# A nanobody against the shared alpha subunit of two prenyltransferases

The target was the alpha subunit of protein farnesyltransferase/geranylgeranyltransferase type-1 from a flowering plant (Pentapetalae), possibly just one domain of it. The site was largely helical, with a patch of hydrophobic side chains alongside serines, histidines and acidic residues.

Target sequence: MDDSDGEEVAGQAHRRAEWSDVTPLPQNDGPSPVVPIAYKDDFTETMDLFRAVFHAQERSPRALSLTSHAISLNPGNYTVWQFRRVILEALNVDLLGELDFTQSVSNGNSKNYQLWHHRRWVAEKLGASSTSKELEFTKKILSLDAKHYHAWSHRQWVLQSLGGWEDELNYCDDLL

Starting nanobody (VHH), 112 residues: EVQLVESGGGLVQAGGSLRLSCVASGITLDGSGNAWYRQPPGNERDWVATIEGEYIFYADSVKGRFTVSRDNAKNTLYLQMNSLEPEDTATYYCWDPYRHIWGQGTLVTVSS

All structures and binding outcomes described here came from computational prediction rather than measurement. Residues are numbered sequentially along each chain, without an antibody numbering scheme.

In the starting model, the binder's CDR2 lay against the target around Leu64 and Val93, while CDR3 reached the N-terminal region and the helix carrying Ser65 and His69. Binder framework residues Tyr37 and Trp47 met target Glu18 and Pro61, respectively. A script chose the mutations, and each design was built from and compared with the best so far, called the working design.

## The CDR3 and CDR2 contact surfaces

For Pro97→Leu in CDR3, the predicted binding verdict was strongly unfavorable. The proline had only grazed target Arg15 and Glu18, yet the leucine design could not be placed reliably. Those contacts did not explain the loss, though proline's rigid backbone may have helped shape the loop.

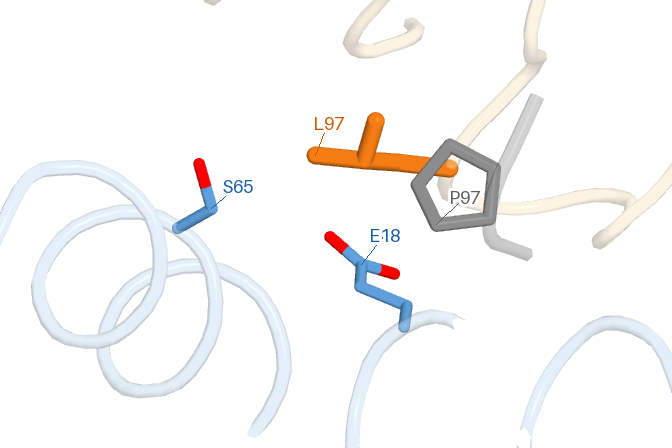
Pro97→Leu laid onto the earlier pose, with the old side chain gray, the new one orange, and target Glu18 and Ser65 blue. These views use one predicted model apiece and draw its polar contacts as dashes; only those that persist from model to model count as bonds in the text.

According to the prediction, the Tyr55→Met design bound far worse than the working design. This CDR2 tyrosine had rested against target Leu64, Leu88, Val93, Gly97 and Glu98, hydrogen bonding to the side chain and backbone of Glu98. Methionine gave no dependable pose, perhaps because it supplied hydrophobic bulk without the ring or hydroxyl.

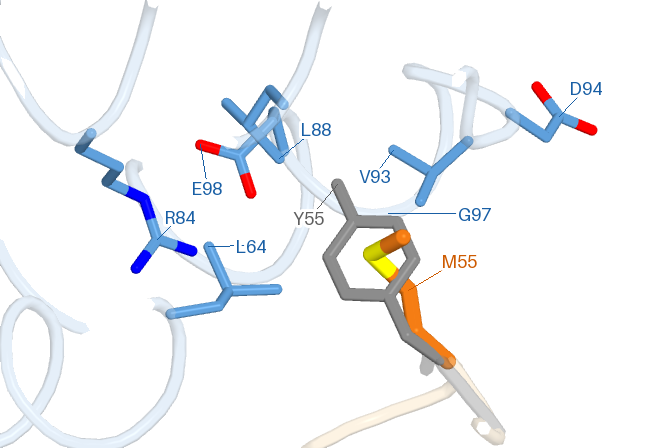
Tyr55→Met laid onto the earlier pose, near target Leu64, Leu88, Val93 and Glu98.

After Tyr55→Phe, the binder was expected to bind much more loosely. Phenylalanine kept the ring and removed only the hydroxyl, but the binder's position became uncertain. This suggested that the hydrogen bonds to target Glu98 were an important part of tyrosine's contribution.

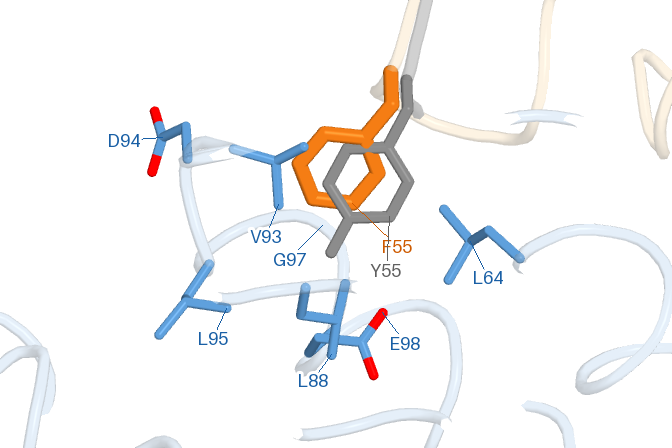
Tyr55→Phe laid onto the earlier pose, near target Leu64, Leu88, Val93 and Glu98.

The next design carried Tyr98→Asn in CDR3, and the computed outcome for binding was a steep decline. The tyrosine had leaned on target His69 and hydrogen bonded to the backbone of Ser65. No convincing complex emerged with asparagine, which can form hydrogen bonds but probably lacked the necessary reach and flat surface.

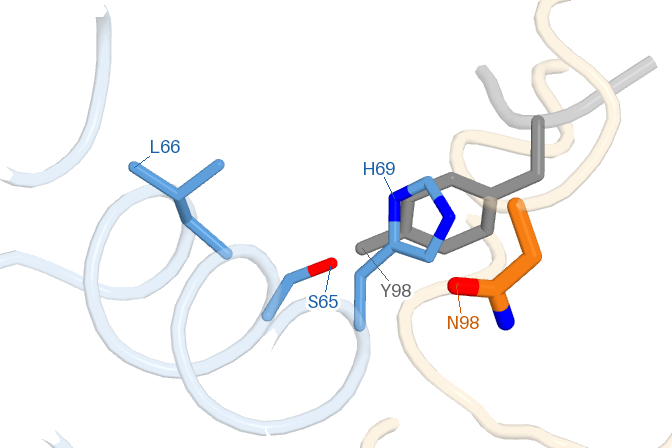
Tyr98→Asn with target Ser65, Leu66 and His69.

Introduced into CDR3, Trp95→Glu was a predicted improvement for binding. Tryptophan had touched target His14, Arg15 and Glu18 and hydrogen bonded to Glu18. Glutamate gave up those contacts and put a negative charge near that acidic residue, so the contacts did not explain the gain. Relief from a bulky ring was one possibility. This became the working design.

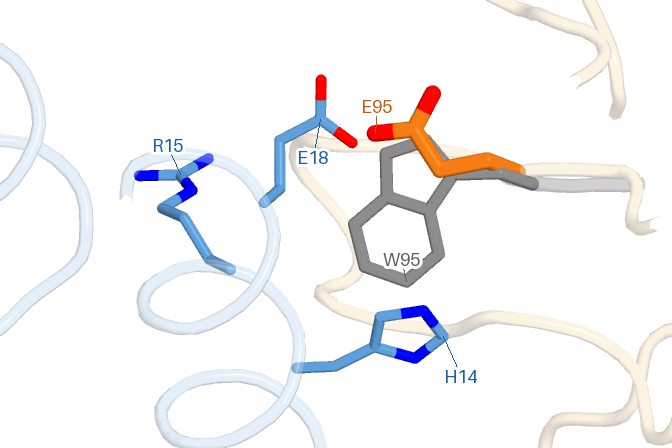
Trp95→Glu with target His14, Arg15 and Glu18.

## The hydrophobic patch and the Ser65 helix

For Tyr55→Phe together with His100→Lys, the modelled binding verdict was heavily unfavorable. In the working design, binder Tyr55 had bonded to target Glu98, while His100 in CDR3 had touched and hydrogen bonded to target Arg15. The new design had no reliable pose. Tyr55→Phe had already been damaging alone, so the lysine's effect remained unknown.

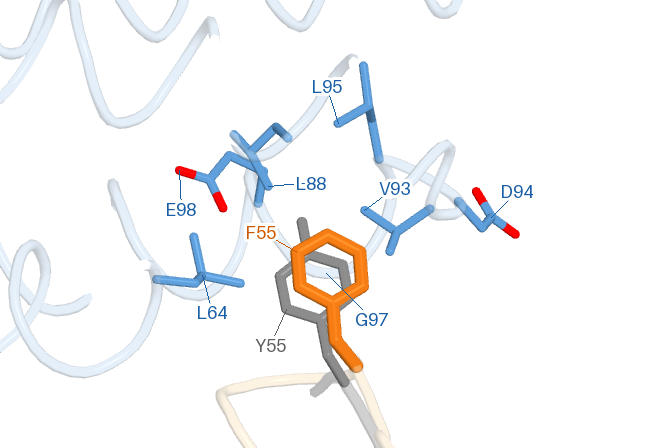
Tyr55→Phe with target Leu64, Leu88, Val93 and Glu98.

The prediction had the Tyr98→Ser design binding far more weakly than the working design. Here the tyrosine had hydrogen bonded to the backbones of target Ser65 and Leu66 and to the Ser65 side chain, while lying against His69. Serine left the complex unresolved, suggesting that a hydroxyl on a short side chain could not replace one carried on a ring.

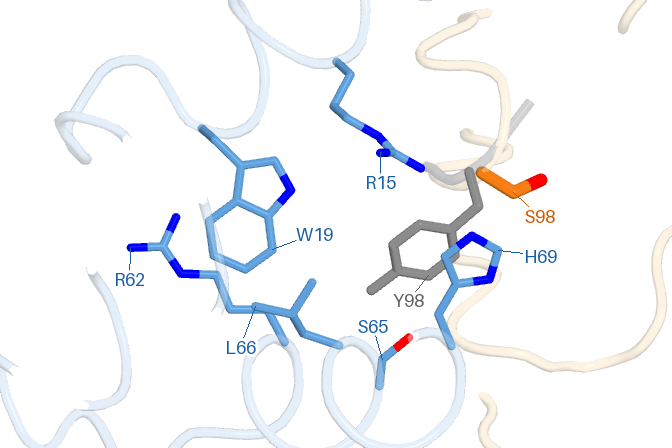
Tyr98→Ser laid onto the earlier pose, near target Trp19, Ser65, Leu66 and His69.

After Tyr55→His and Tyr98→Val, much looser binding was predicted. The binder's tyrosines had engaged the target around Glu98 and Ser65, respectively, and no trustworthy arrangement formed without them. Histidine has less reach than tyrosine, and valine has neither a ring nor a polar group. Either mutation, or both, could have been responsible.

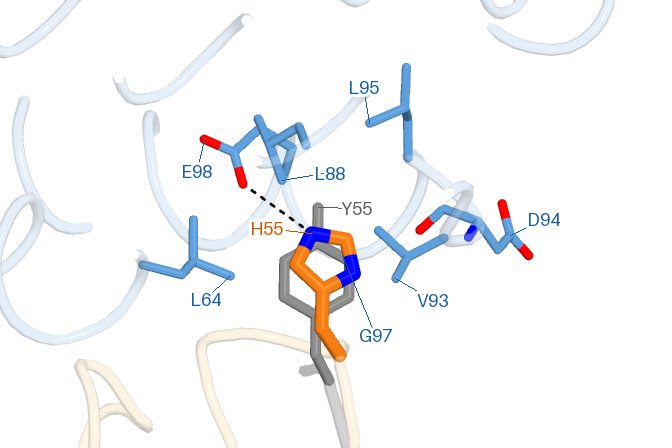
Tyr55→His with target Leu64, Leu88, Val93 and Glu98.

Another design combined Glu52→Tyr in CDR2 with Pro97→Ala in CDR3, and predicted binding declined sharply. The glutamate had lain against target Leu64 and Ser65 and hydrogen bonded to Ser65 and Ser68, whereas the proline had no steady partner. The binder could no longer be positioned with confidence. Lost hydrogen bonds and a more flexible loop were both plausible causes, which this design could not separate.

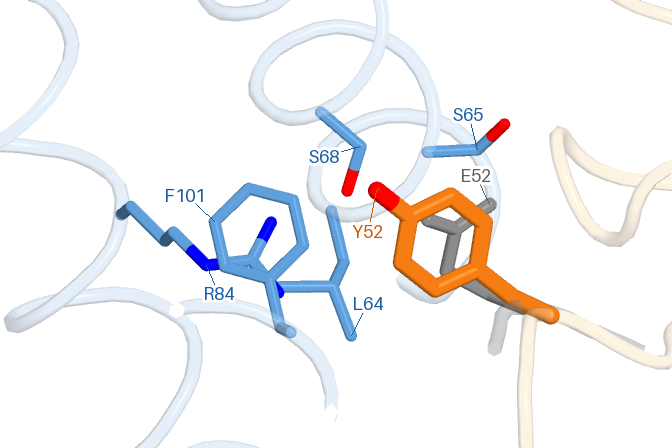
Glu52→Tyr laid onto the earlier pose, near target Leu64, Ser65, Ser68 and Arg84.

Introduced into the working design, Tyr55→Thr was a setback for predicted binding. In place of tyrosine's broad packing and bonds to target Glu98, threonine touched Val93 and hydrogen bonded to the backbone of Asp94. The pose shifted, and binder Glu52 left target Ser65 and Ser68 for a salt bridge with Arg84. Binder Arg45 gained a hydrogen bond to target His14, and binder Thr50 met target Pro61, but these additions apparently did not repay the losses.

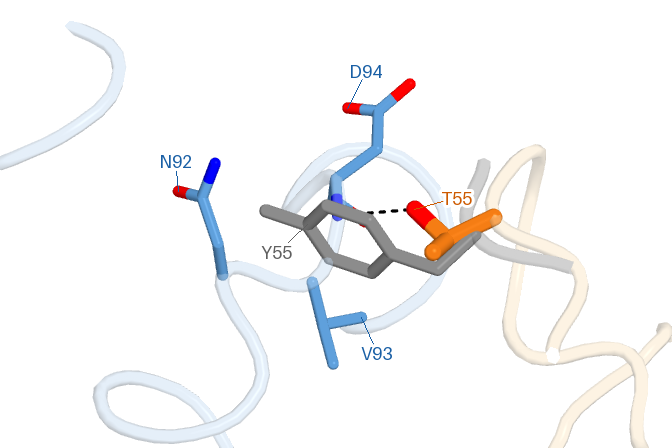
Tyr55→Thr with the old binder laid onto the new pose, near target Asn92, Val93 and Asp94.

With Tyr55→Asp, the computed verdict on binding was strongly unfavorable. No well-defined complex remained. Aspartate would have brought a short, negatively charged side chain to the place where tyrosine had covered target Leu64, Leu88 and Val93 and bonded to Glu98. It probably suited neither the hydrophobic residues nor the acidic one. The working design still carried only Trp95→Glu.

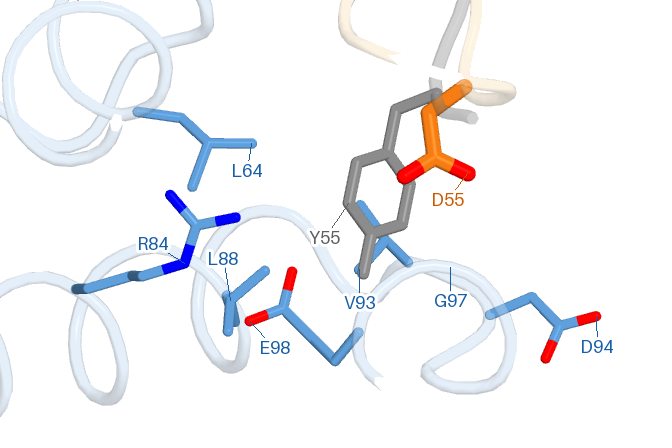
Tyr55→Asp laid onto the earlier pose, near target Leu64, Leu88, Val93 and Glu98.

According to the prediction, the design with Glu54→Thr and Tyr98→Trp bound far better than the working design. In CDR2, threonine kept contact with target Asp100 and lost it with Gly97, while removing a negative charge close to Asp100. In CDR3, tryptophan gave up tyrosine's bonds to the target backbone but still hydrogen bonded to Ser65, and spread across Trp19, Ser65, Leu66 and His69. Reduced repulsion and broader packing could each have helped, and neither was isolated. Both mutations were carried forward.

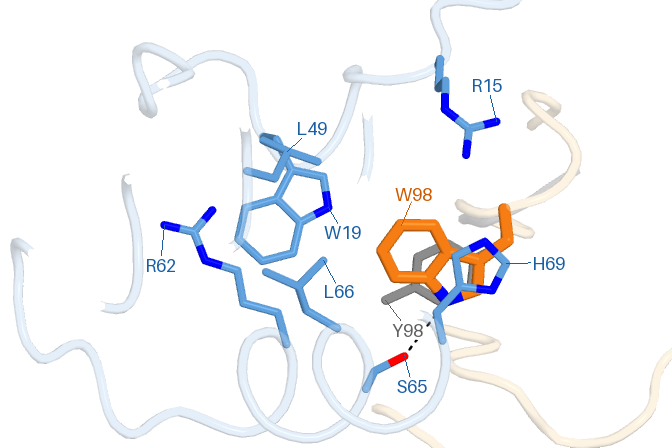
Tyr98→Trp with target Trp19, Ser65, Leu66 and His69.

## The surface around target Pro61

After Phe57→Tyr in CDR2, the binder was predicted to hold the target much more loosely. Phenylalanine had nestled among target Pro61, Leu64, Leu91 and Val93, all nonpolar. The tyrosine design lacked a credible pose, possibly because its added hydroxyl was crowded or buried without a hydrogen bonding partner.

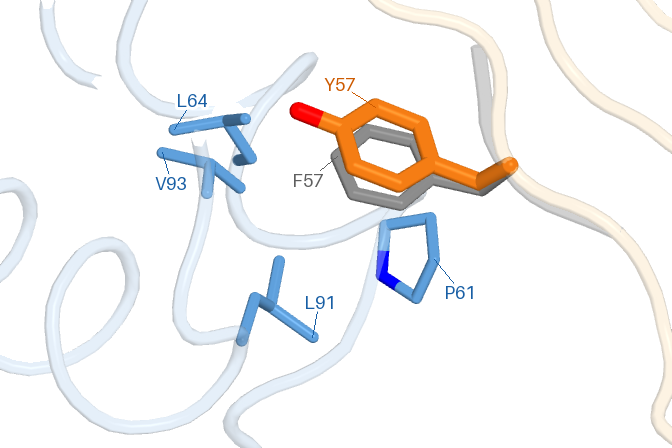
Phe57→Tyr laid onto the earlier pose, near target Pro61, Leu64, Leu91 and Val93.

The same position was then changed by Phe57→Asn, and the modelled outcome was a large decline in binding. The binder again had no secure placement. A small polar amide presumably could not cover the hydrophobic surface that the ring had occupied. Together, these designs suggested that the patch preferred a wholly nonpolar partner here.

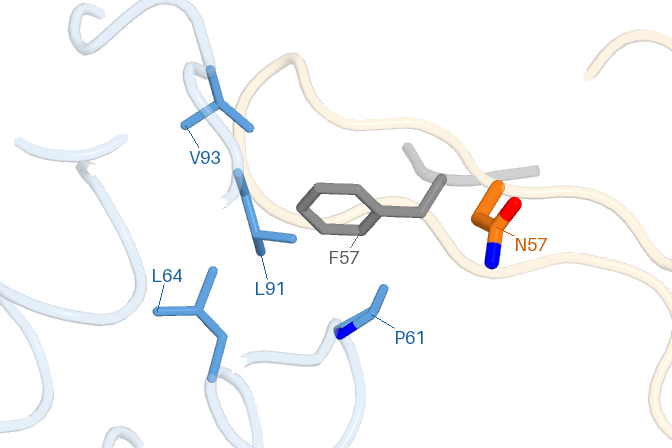
Phe57→Asn with target Pro61, Leu64, Leu91 and Val93.

## Target Glu18 and the serines of the helix

Introduced into CDR3, Glu95→Leu improved predicted binding. Glutamate had sat near the like charge of target Glu18, whereas leucine packed against that residue. Leucine plausibly removed the repulsion without restoring the bulk of the original tryptophan, a reading consistent with all the residues tried here. The mutation joined Glu54→Thr and Tyr98→Trp in the working design.

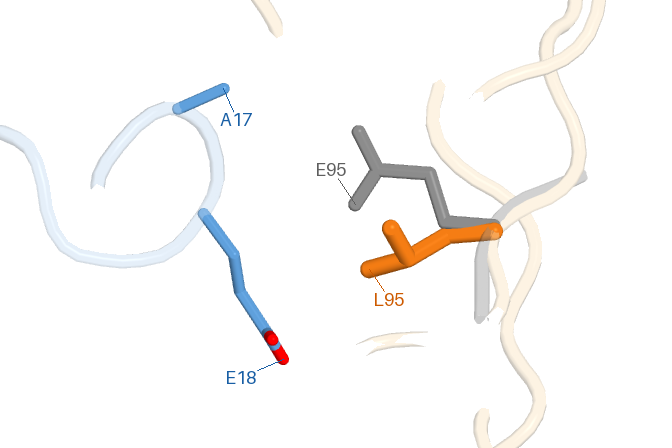
Glu95→Leu with target Ala17 and Glu18.

For Glu52→Tyr on its own, the predicted binding verdict was strongly unfavorable. Glutamate's carboxylate had accepted hydrogen bonds from target Ser65 and Ser68, with its side chain lying against Leu64. Tyrosine yielded no reliable complex, and its large ring probably could not reproduce that geometry. The mutation was therefore damaging even with binder Pro97 intact.

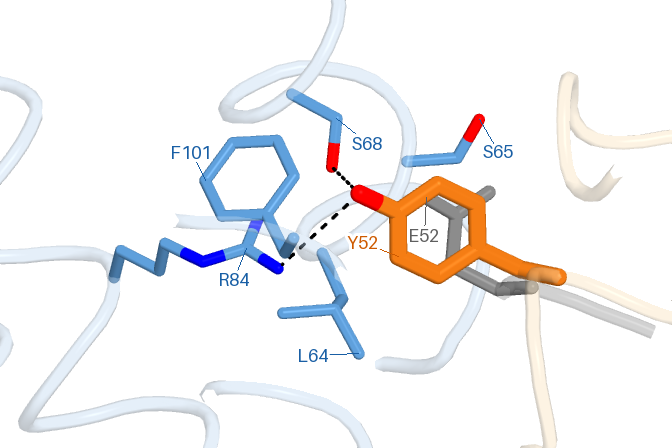
Glu52→Tyr with target Leu64, Ser65, Ser68 and Arg84.

In the prediction, the design pairing Glu52→Tyr with Trp98→Tyr bound far worse than the working design. The glutamate had bonded to the target's serines, and the tryptophan had covered target Ser65, Leu66 and His69, but the new pose was too uncertain to read. Since Glu52→Tyr alone had caused a large loss, this design could not show what returning to tyrosine at binder position 98 cost.

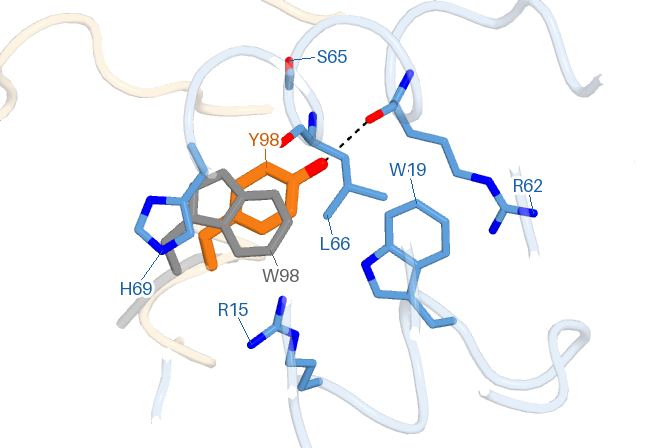
Trp98→Tyr with target Trp19, Ser65, Leu66 and His69.

## The interface as a whole

The best design carried Glu54→Thr, Trp95→Leu (by way of glutamate) and Tyr98→Trp. It was predicted to bind far better than the starting nanobody, and its interface was modelled with confidence.

Final sequence: EVQLVESGGGLVQAGGSLRLSCVASGITLDGSGNAWYRQPPGNERDWVATIEGTYIFYADSVKGRFTVSRDNAKNTLYLQMNSLEPEDTATYYCLDPWRHIWGQGTLVTVSS

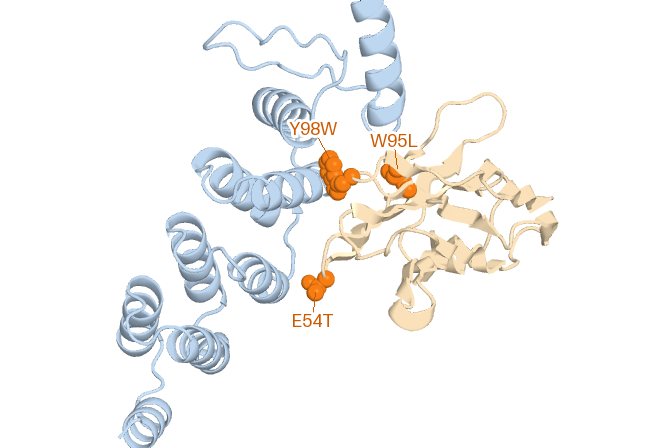
The final complex, with the target pale blue, the binder pale orange, and the side chains that differ from the start as orange spheres.

The predictions favored an interface carried by binder positions 52, 55 and 57 in CDR2 and 98 in CDR3. Position 52 was best served by glutamate, bonding to target Ser65 and Ser68. Position 55 called for tyrosine, with a ring for the hydrophobic patch and a hydroxyl for target Glu98, while position 57 called for the plain nonpolar ring of phenylalanine. Position 98 suited a large aromatic able to hydrogen bond to target Ser65, with tryptophan doing best in the company of a neutral threonine at binder position 54. Beside target Glu18, binder position 95 favored a medium-sized, uncharged leucine.

The predictions argued against small side chains at binder positions 55 and 98, polar groups at 57, tyrosine at 52, and replacing Pro97 merely because it made little contact. They also favored neutral residues over acidic ones facing target Glu18 and possibly Asp100, provided that position 95 was not as bulky as tryptophan. Tyrosine and phenylalanine were not interchangeable: removing the hydroxyl at binder position 55 and adding it at 57 each caused a large loss in predicted binding.